Minibinder substitutions against a Leptotrichiaceae thioredoxin family protein

The binder covered a surface formed by two helical stretches and their adjoining loops on a thioredoxin family protein from Leptotrichiaceae. It was a 68-residue minibinder built around two helices. All structures and outcomes here came from computation, and none was measured in an experiment.

Target sequence: MTNYNEYLKFNEDVYAQKQEKILPKIVIDYDTTDAIKKISKSINLMVYAEPYCPDSRAVVAVLERIRKCNPNCINIEYIPRKGNEYKLNMISEGKIPTVFLVDGIKLTTIISERPEPVKKIIESSDNPEEEIYNFRIGKYNSEIISSIIEVITKE

Starting binder sequence: MSRRRDTPEFEAYRRRYERAHRAIFRILRELRRLERELGGDSGAVSEAIMALEDLDMDLYAEAERRAA

Co-folded model of the target and the binder:
């Protein structure tokens, strides 16, 4: 229903521009790209995110690059937090970005704000502010990719 | 395709990136302090912060491409 192009319109245009600058910077290695291309079943993701949020921009850039590797099988719906706070709080920690795998009526949380390995890095760091910045500039893109790939390539 | 992460050229590039990253982060901390002192809504300071973040993203992305 609401795709990446609609997600880009959730906030002011400057944030769509910031989102779009990140996409070409995403690096996904050959073996991972090959694994994504070999997915043969329908994958449905539901993502609460907004372009003004720099954590959302980091995660959505990876999601869109993954989707482009196999657009026939990977479907992503975007929902803004604005106007949906009550529902998001009921089904999650209420944070953005939040990435769900949709399987019928079942929602499985893949990412809540940041991947679990990244949360551990931030929690154990002497300088968590720097590690949050590092996440937002792409230092932990491998962890975003792994979190998603481990779920969507699962039998 | 093999990665280049074990070559002297790659190691030298990675060290240059790490120095640039640390310098950019220090500058960003000072700019964010300045932004707070100016009341949090200086368009010029906000644009400078965004430009440095974009630069760091570009430098990191290039480092990743060389490692791939």
């Amino acid at each position: 229903m609401t795709n990446y192009n609609e997600y880009l319109k959730f906030n002011e245009d400057v944030y769509a521009q910031k989102q779009e600058k990140i996409l070409p910077k995403i690096v996904i290695d050959y073996d991972t790209t090959d694994a994504i291309k070999k997915i043969s079943k329908s994958i449905n993701l539901m993502v609460y995110a907004e372009p003004y949020c720099p954590d959302s921009r980091a995660v959505v850039a990876v999601l869109e690059r993954i989707r482009k590797c196999n657009p026939n099988c990977i479907n992503i719906e975007y929902i803004p937090r604005k106007g949906n706070e009550y529902k998001l709080n009921m089904i999650s920690e209420g944070k953005i970005p939040t990435v769900f795998l949709v399987d019928g009526i079942k929602l499985t949380t893949i990412i809540s704000e940041r991947p679990e390995p990244v949360k551990k890095i931030i929690e154990s760091s002497d300088n968590p502010e720097e590690e949050i910045y590092n996440f937002r500039i792409g230092k932990y893109n491998s962890e975003i990719i792994s979190s998603i790939i481990e779920v969507i390539t699962k039998e | 395709m093999s990665r280049r992460r074990d070559t002297p050229e790659f190691e030298a590039y990675r060290r240059r990136y790490e120095r640039a990253h640390r310098a950019i982060f220090r500058i960003l901390r000072e700019l964010r302090r300045l932004e707070r002192e100016l009341g949090g809504d200086s368009g010029a300071v906000s644009e400078a912060i965004m430009a440095l973040e974009d630069l760091d993203m570009d430098l990191y992305a290039e480092a990743e491409r060389r490692a791939a």

In the starting model, the binder's first helix lay against target Glu130, Tyr133 and Asn134. Its second helix ran past target Lys18, Lys21, Ile22, Lys25 and Val27, and also reached target Tyr133 and Ile137 through Lys139. Each trial made substitutions in the incumbent, the best design up to that point, and was compared with it. Below, residues belong to the binder unless identified as the target's.

Trial 1. F25Y, D58T and Y60E were made together. Phe25 had rested against target Glu130 and Tyr133, Asp58 had formed a salt bridge with target Lys25, and Tyr60 had lain over target Gly138 and Lys139, hydrogen bonding to the latter's backbone. The set was computed to be strongly unfavorable and was dropped. The variant could not be placed reliably on the target, perhaps because a charge pair and aromatic packing were disturbed at once.

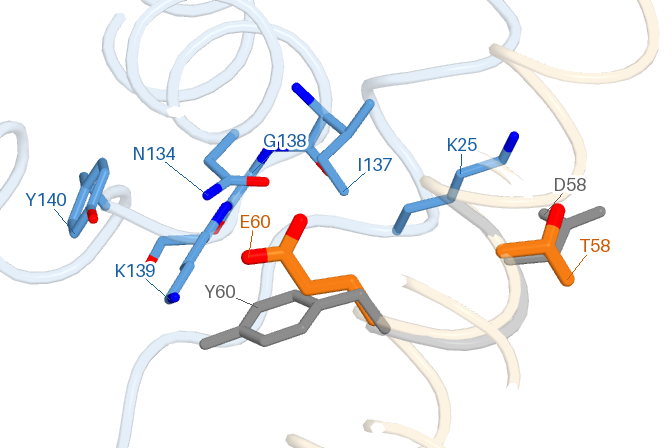
Y60E and D58T laid onto the earlier pose near target Lys25, Gly138 and Lys139, with old side chains gray, new ones orange and target residues blue. Throughout, dashed lines are the polar contacts of just the one model drawn; only those that persist from model to model count as bonds in the text.

Trial 2. D6R, R33A and A63L replaced residues that had no lasting contact with the target. The calculation strongly favored the variant, which became the incumbent. The new side chains made no lasting contact either. His21 gained a hydrogen bond to target Glu130, while Arg3 lost its salt bridge to target Asp29 and Arg65 its hydrogen bond to the backbone of target Pro24. These shifts did not explain so large a gain.

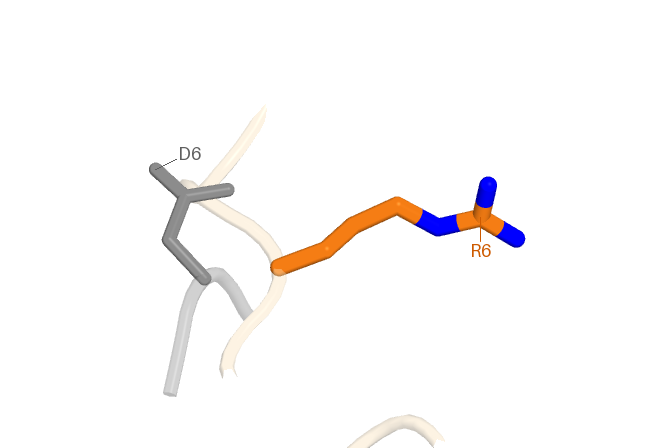
D6R, with no target residue near enough to be drawn.

Trial 3. M50D changed a methionine that had leaned on target Lys18. It was expected to help and was carried forward. Asp50 formed a salt bridge with that lysine, although a backbone hydrogen bond between Asp54 and target Lys25 disappeared. A carboxylate probably suited this lysine-rich edge better than a nonpolar chain did.

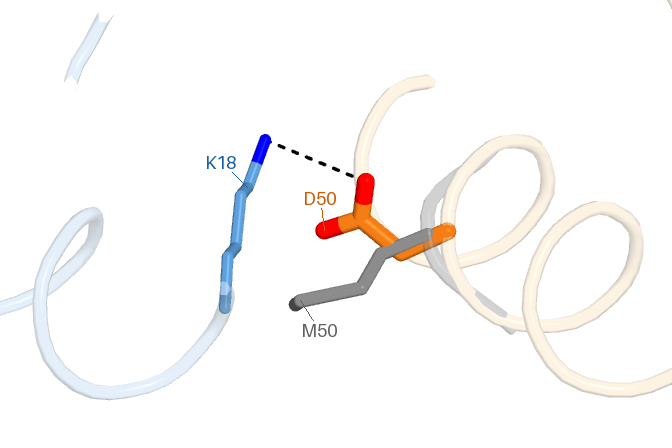
M50D beside target Lys18.

Trial 4. I24V shortened a residue that only grazed target Tyr133, and A61G removed a methyl group that sat against target Lys25. The pair was disfavored by the calculation and set aside. Val24 still grazed the tyrosine, but Gly61 lost its contact, Asp58 no longer nestled against target Lys25, and Glu64 left target Val27. Glycine may have loosened this end of the helix, though its effect was not isolated.

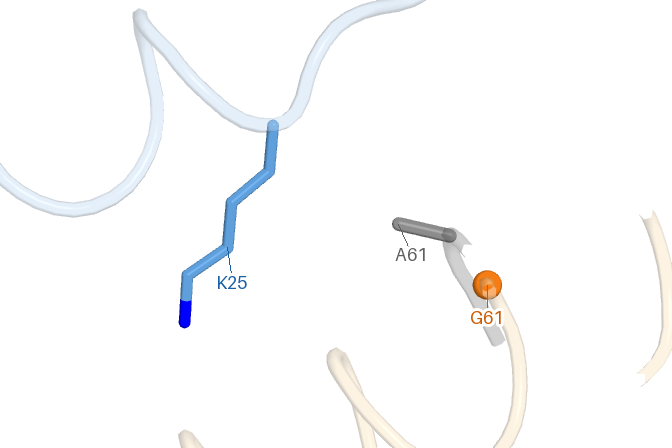
A61G beside target Lys25.

Trial 5. M57L altered the residue lying among target Ile22, Lys25 and Ile137. This substitution was expected to hurt, so methionine stayed. Leucine reached the same target residues, which suggested a matter of fit: the longer, unbranched methionine may have followed this largely nonpolar hollow more closely.

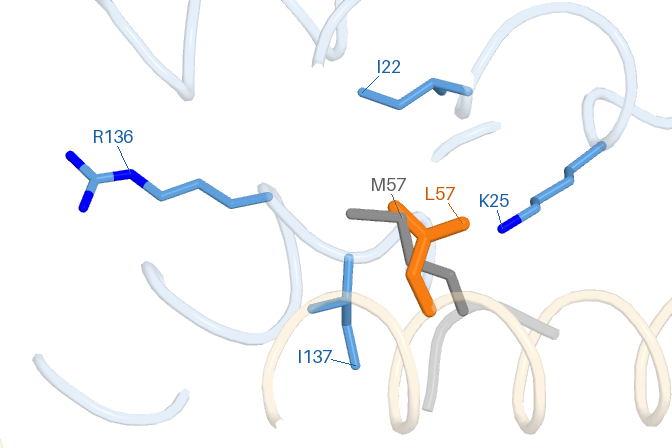
M57L among target Ile22, Lys25, Arg136 and Ile137.

Trial 6. H21Y, L28D and D50I came together. His21 had hydrogen bonded to target Glu130 and Asn134 and, like Leu28, touched target Tyr133, while Asp50 had paired with target Lys18. The combination was computed to be unfavorable and was not kept. Tyr21 retained the hydrogen bonds and Asp28 still met the tyrosine, but Ile50 could only rest against the lysine. The binder shifted, bringing Tyr17 to target Lys139 and Arg29 to target Glu129 while breaking the bridge from Asp54 to target Lys21. Lost charge pairs plausibly contributed.

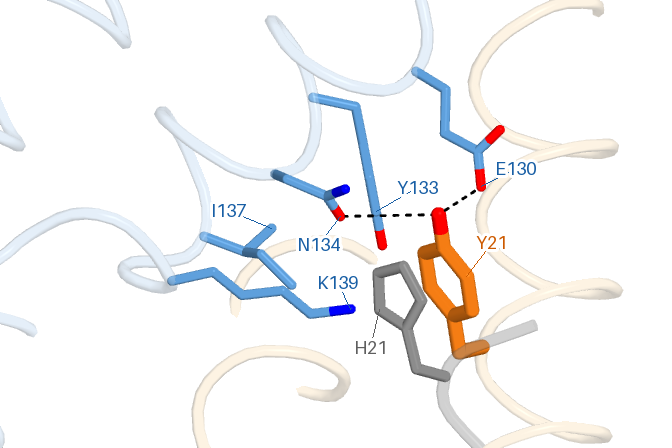
H21Y near target Glu130, Tyr133 and Asn134.

Trial 7. R3E and R16A changed residues that stood clear of the target, and F25V replaced a ring spanning target Glu129, Glu130 and Tyr133. The calculation found little difference, and the incumbent stood. Val25 kept only the tyrosine contact. The ring's reach to the glutamates therefore seemed dispensable, unless the other substitutions offset its loss.

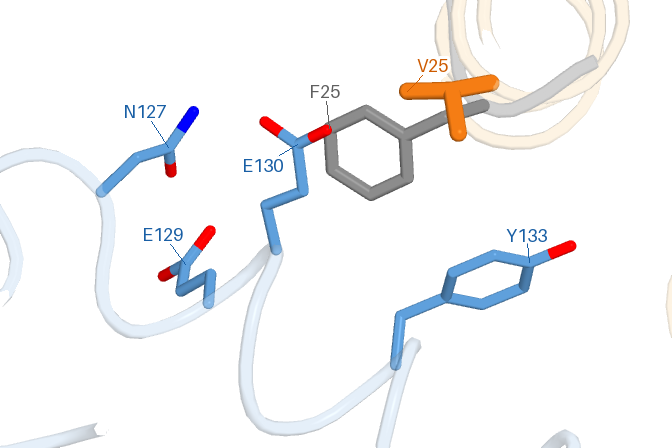
F25V facing target Glu129, Glu130 and Tyr133.

Trial 8. I24Y put an aromatic ring where isoleucine had just brushed target Tyr133. The calculation disfavored it, and Ile24 remained. Tyr24 made the same marginal contact, so the contacts offered no explanation. Isoleucine may have served the packing between the binder's own helices.

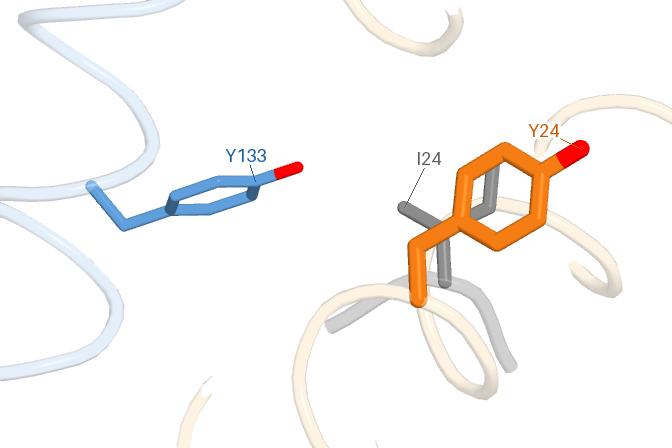
I24Y near target Tyr133.

Trial 9. F25M and Y60I replaced the aromatic residues facing, respectively, target Glu129, Glu130 and Tyr133, and target Gly138 and Lys139. Together they were expected neither to help nor to hurt, and were not adopted. Met25 kept target Glu130 and Tyr133, while Ile60 gave up the backbone hydrogen bond but added target Ile137. Among other shifts, Arg29 bridged to target Glu130 as His21 let go of it. Nonpolar side chains without rings apparently sufficed at both positions.

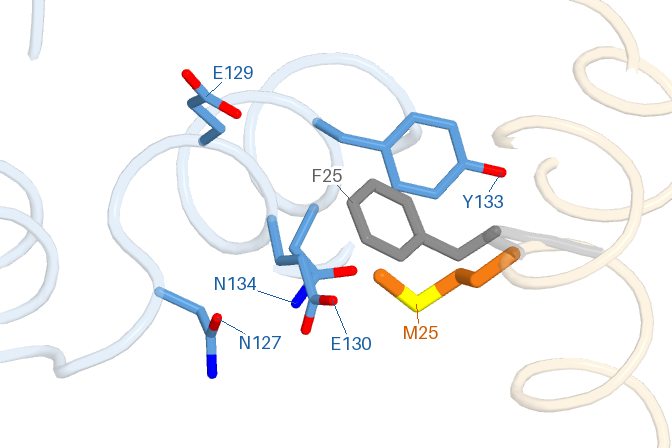
F25M near target Glu129, Glu130 and Tyr133.

Trial 10. E53Q neutralized a glutamate at the fringe of target Tyr133 and Ile137, and A61G again removed the methyl against target Lys25. Computed to be unfavorable, the pair was discarded. Gln53 settled against the tyrosine, but positions 58, 61 and 64 lost the same contacts as in trial 4. That repetition pointed to the glycine as the likelier cause.

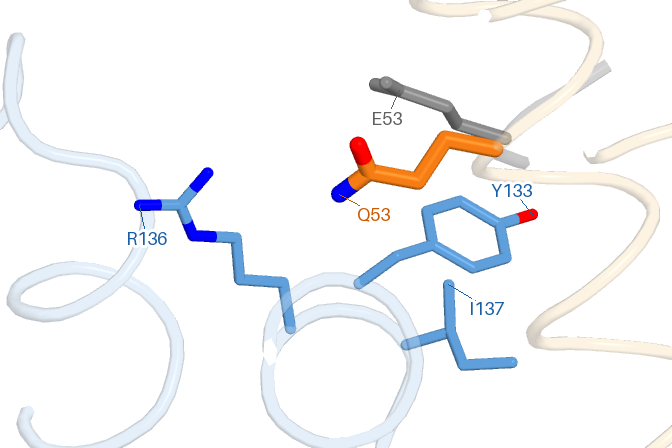
E53Q near target Tyr133, Arg136 and Ile137.

Trial 11. A33R, D50M and L63A restored starting residues. Of those replaced, only Asp50 had engaged the target, through its bridge to target Lys18. The reversal was expected to hurt badly, and the incumbent was retained. Met50 touched the lysine without a charge pair, and positions 33 and 63 stayed out of contact. The loss seemed too large for position 50 alone, hinting that Ala33, Leu63 or both mattered, perhaps through the binder's fold.

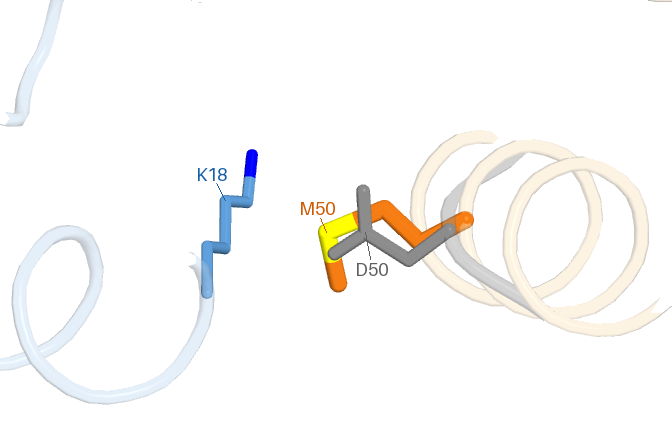
D50M beside target Lys18.

Trial 12. H21S shrank the histidine that had met target Glu130, Tyr133 and Asn134, and E53Y enlarged the residue skirting target Tyr133 and Ile137. The result was computed to be about neutral, leaving the incumbent in place. Ser21 hydrogen bonded to target Lys139 instead, and Tyr53 lay against target Tyr133 and Ile137. Tyr17 and Arg29 also reached the target, so new contacts may have balanced those lost.

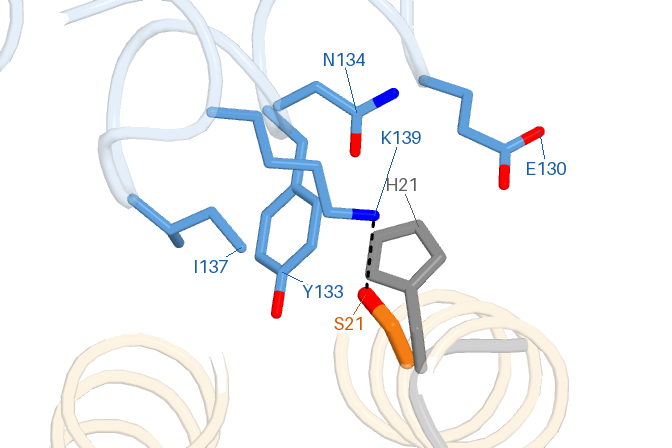
H21S near target Glu130, Tyr133, Asn134 and Lys139.

Trial 13. H21T changed the same histidine, and M57D replaced the methionine set among target Ile22, Lys25 and Ile137. The calculation strongly disfavored the pair, which was dropped. No dependable binding arrangement emerged. Serine had been tolerated at position 21 in another combination, so a charge between the target's isoleucines was the more likely problem.

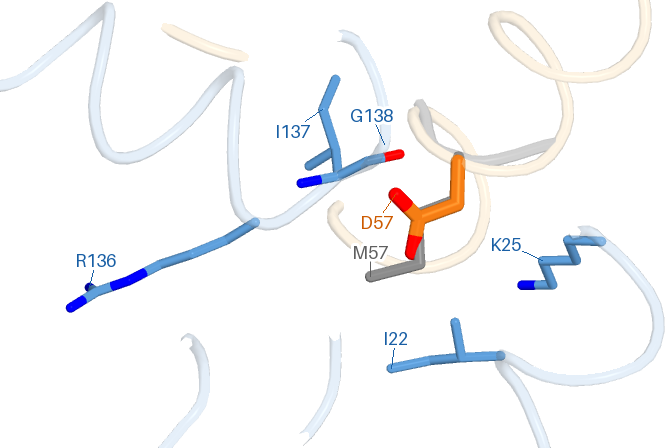
M57D laid onto the earlier pose among target Ile22, Lys25 and Ile137.

Trial 14. A20V and A68L enlarged alanines, in the first helix and at the C terminus, that had made no stable target contact. The pair was computed to be favorable and became the incumbent. Val20 stayed out of contact, whereas Leu68 reached target Val27 and Asp29. The backbone hydrogen bond between Asp54 and target Lys25 returned, and His21 lost its bond to target Glu130. Extra nonpolar contact at the terminus was a plausible reason, though neither substitution was tested alone.

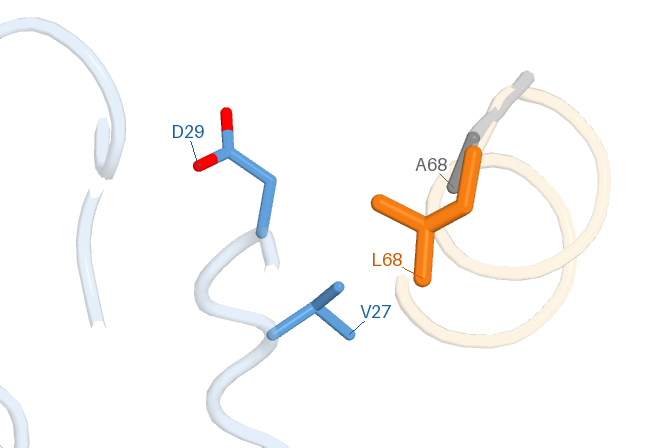
A68L beside target Val27 and Asp29.

Trial 15. L28P and D56N changed residues that both lay against target Tyr133, with Asp56 also hydrogen bonding to it. They were expected to hurt considerably and were not kept. Pro28 lost the contact, and Asn56 held only the hydrogen bond. Proline probably distorted the first helix, and the looser fit around the tyrosine may have added to the cost.

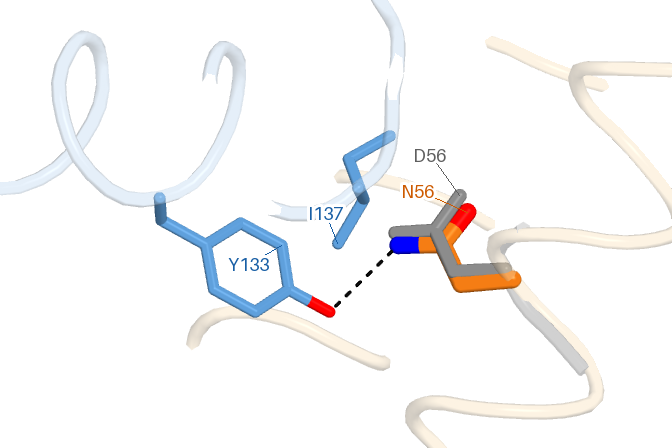
D56N near target Tyr133 and Ile137.

Trial 16. I24D and E53D altered residues on the margin of target Tyr133, and L68M replaced the leucine against target Val27 and Asp29. The calculation disfavored the set, so the incumbent stayed. Met68 kept both partners and the aspartates remained peripheral, but the backbone hydrogen bond between Asp54 and target Lys25 was lost. Aspartate's poor helix propensity may have contributed.

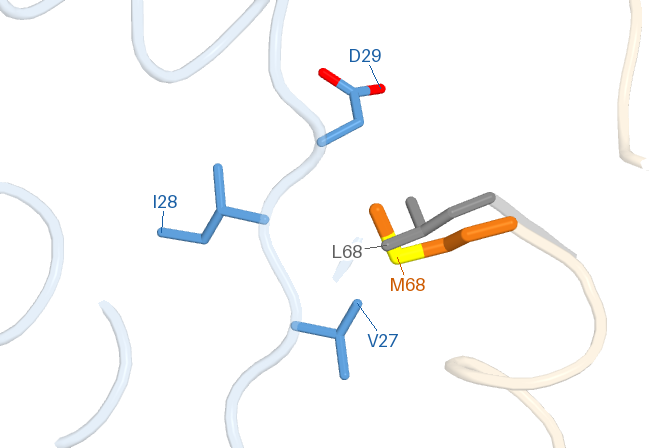
L68M beside target Val27, Ile28 and Asp29.

Trial 17. I24M, D54E and M57F were combined. Ile24 had skimmed target Tyr133, Asp54 had bridged target Lys21 and Lys25, and Met57 had sat among target Ile22, Lys25 and Ile137. The variant was computed to be unfavorable and was set aside. Met24 drew away from the target, Glu54 bridged only target Lys21, and Phe57 added target Gly138 to the methionine's partners. His21 regained its bond to target Glu130. The lost charge pair or the rigid ring could have outweighed these additions.

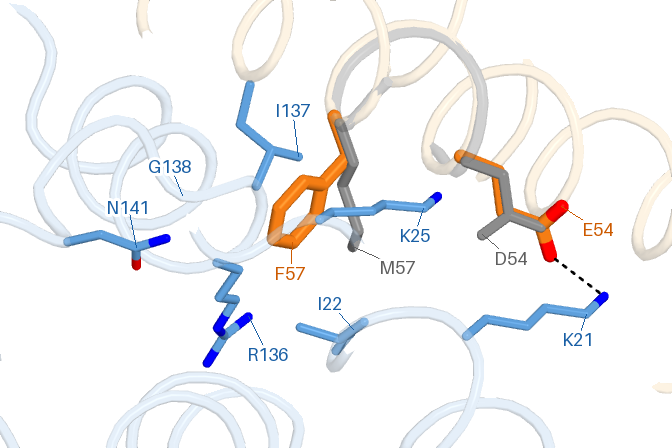
M57F and D54E near target Lys21, Ile22, Lys25, Ile137 and Gly138.

Trial 18. R4H changed a loop residue with no regular target contact, and D56V replaced the aspartate hydrogen bonded to target Tyr133. The calculation found the pair highly unfavorable, and it was discarded. Val56 touched target Ile137 instead. His21 lost target Tyr133 and Asn134, and Tyr60 lost its hydrogen bond to the backbone of target Lys139. Together with trial 15, this suggested that Asp56 helped hold the surrounding contacts in place.

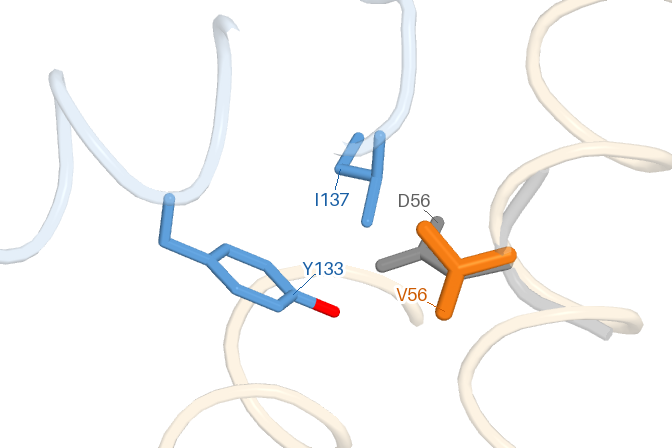
D56V near target Tyr133 and Ile137.

Trial 19. I27A trimmed a first-helix residue that had no persistent contact with the target. It was computed to make essentially no difference and was not adopted. Ala27 also stayed clear, so the larger side chain seemed unnecessary for the modelled interface.

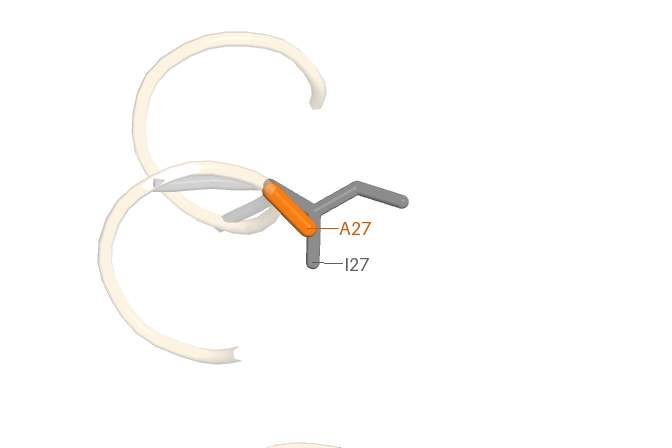
I27A, with no target residue near enough to be drawn.

The best design overall was that of trial 14, carrying D6R, A20V, R33A, M50D, A63L and A68L. The calculation favored it strongly over the start, and its interface was predicted with confidence.

Final binder sequence: MSRRRRTPEFEAYRRRYERVHRAIFRILRELRALERELGGDSGAVSEAIDALEDLDMDLYAELERRAL

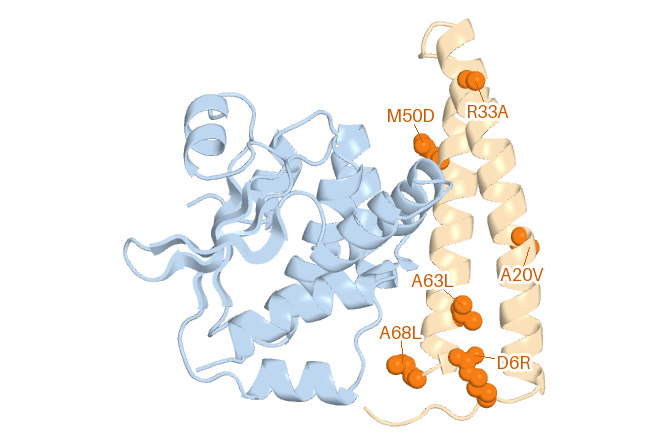
The final complex, with the target pale blue, the binder pale orange and side chains that differ from the start as orange spheres.

The predictions favored a binder that met target Lys18, Lys21 and Lys25 with aspartates at positions 50, 54 and 58, and placed Met57 between target Ile22 and Ile137. Around target Tyr133 they favored hydrogen-bonding Asp56 and nonpolar Leu28, while Ala61, Glu64 and Leu68 extended the interface past target Lys25 to target Val27. Positions 21, 25 and 60 were more forgiving: serine was tolerated at 21, valine or methionine at 25, and isoleucine at 60, each alongside other changes. Ile24, Ala33 and Leu63 appeared worth keeping despite little or no target contact. The clearest preferences, from single substitutions, were for aspartate over methionine at 50, methionine over leucine at 57, and isoleucine over tyrosine at 24. On evidence from combined substitutions, the predictions also argued against a charge at 57, glycine at 61, proline at 28 and any replacement tried for Asp56.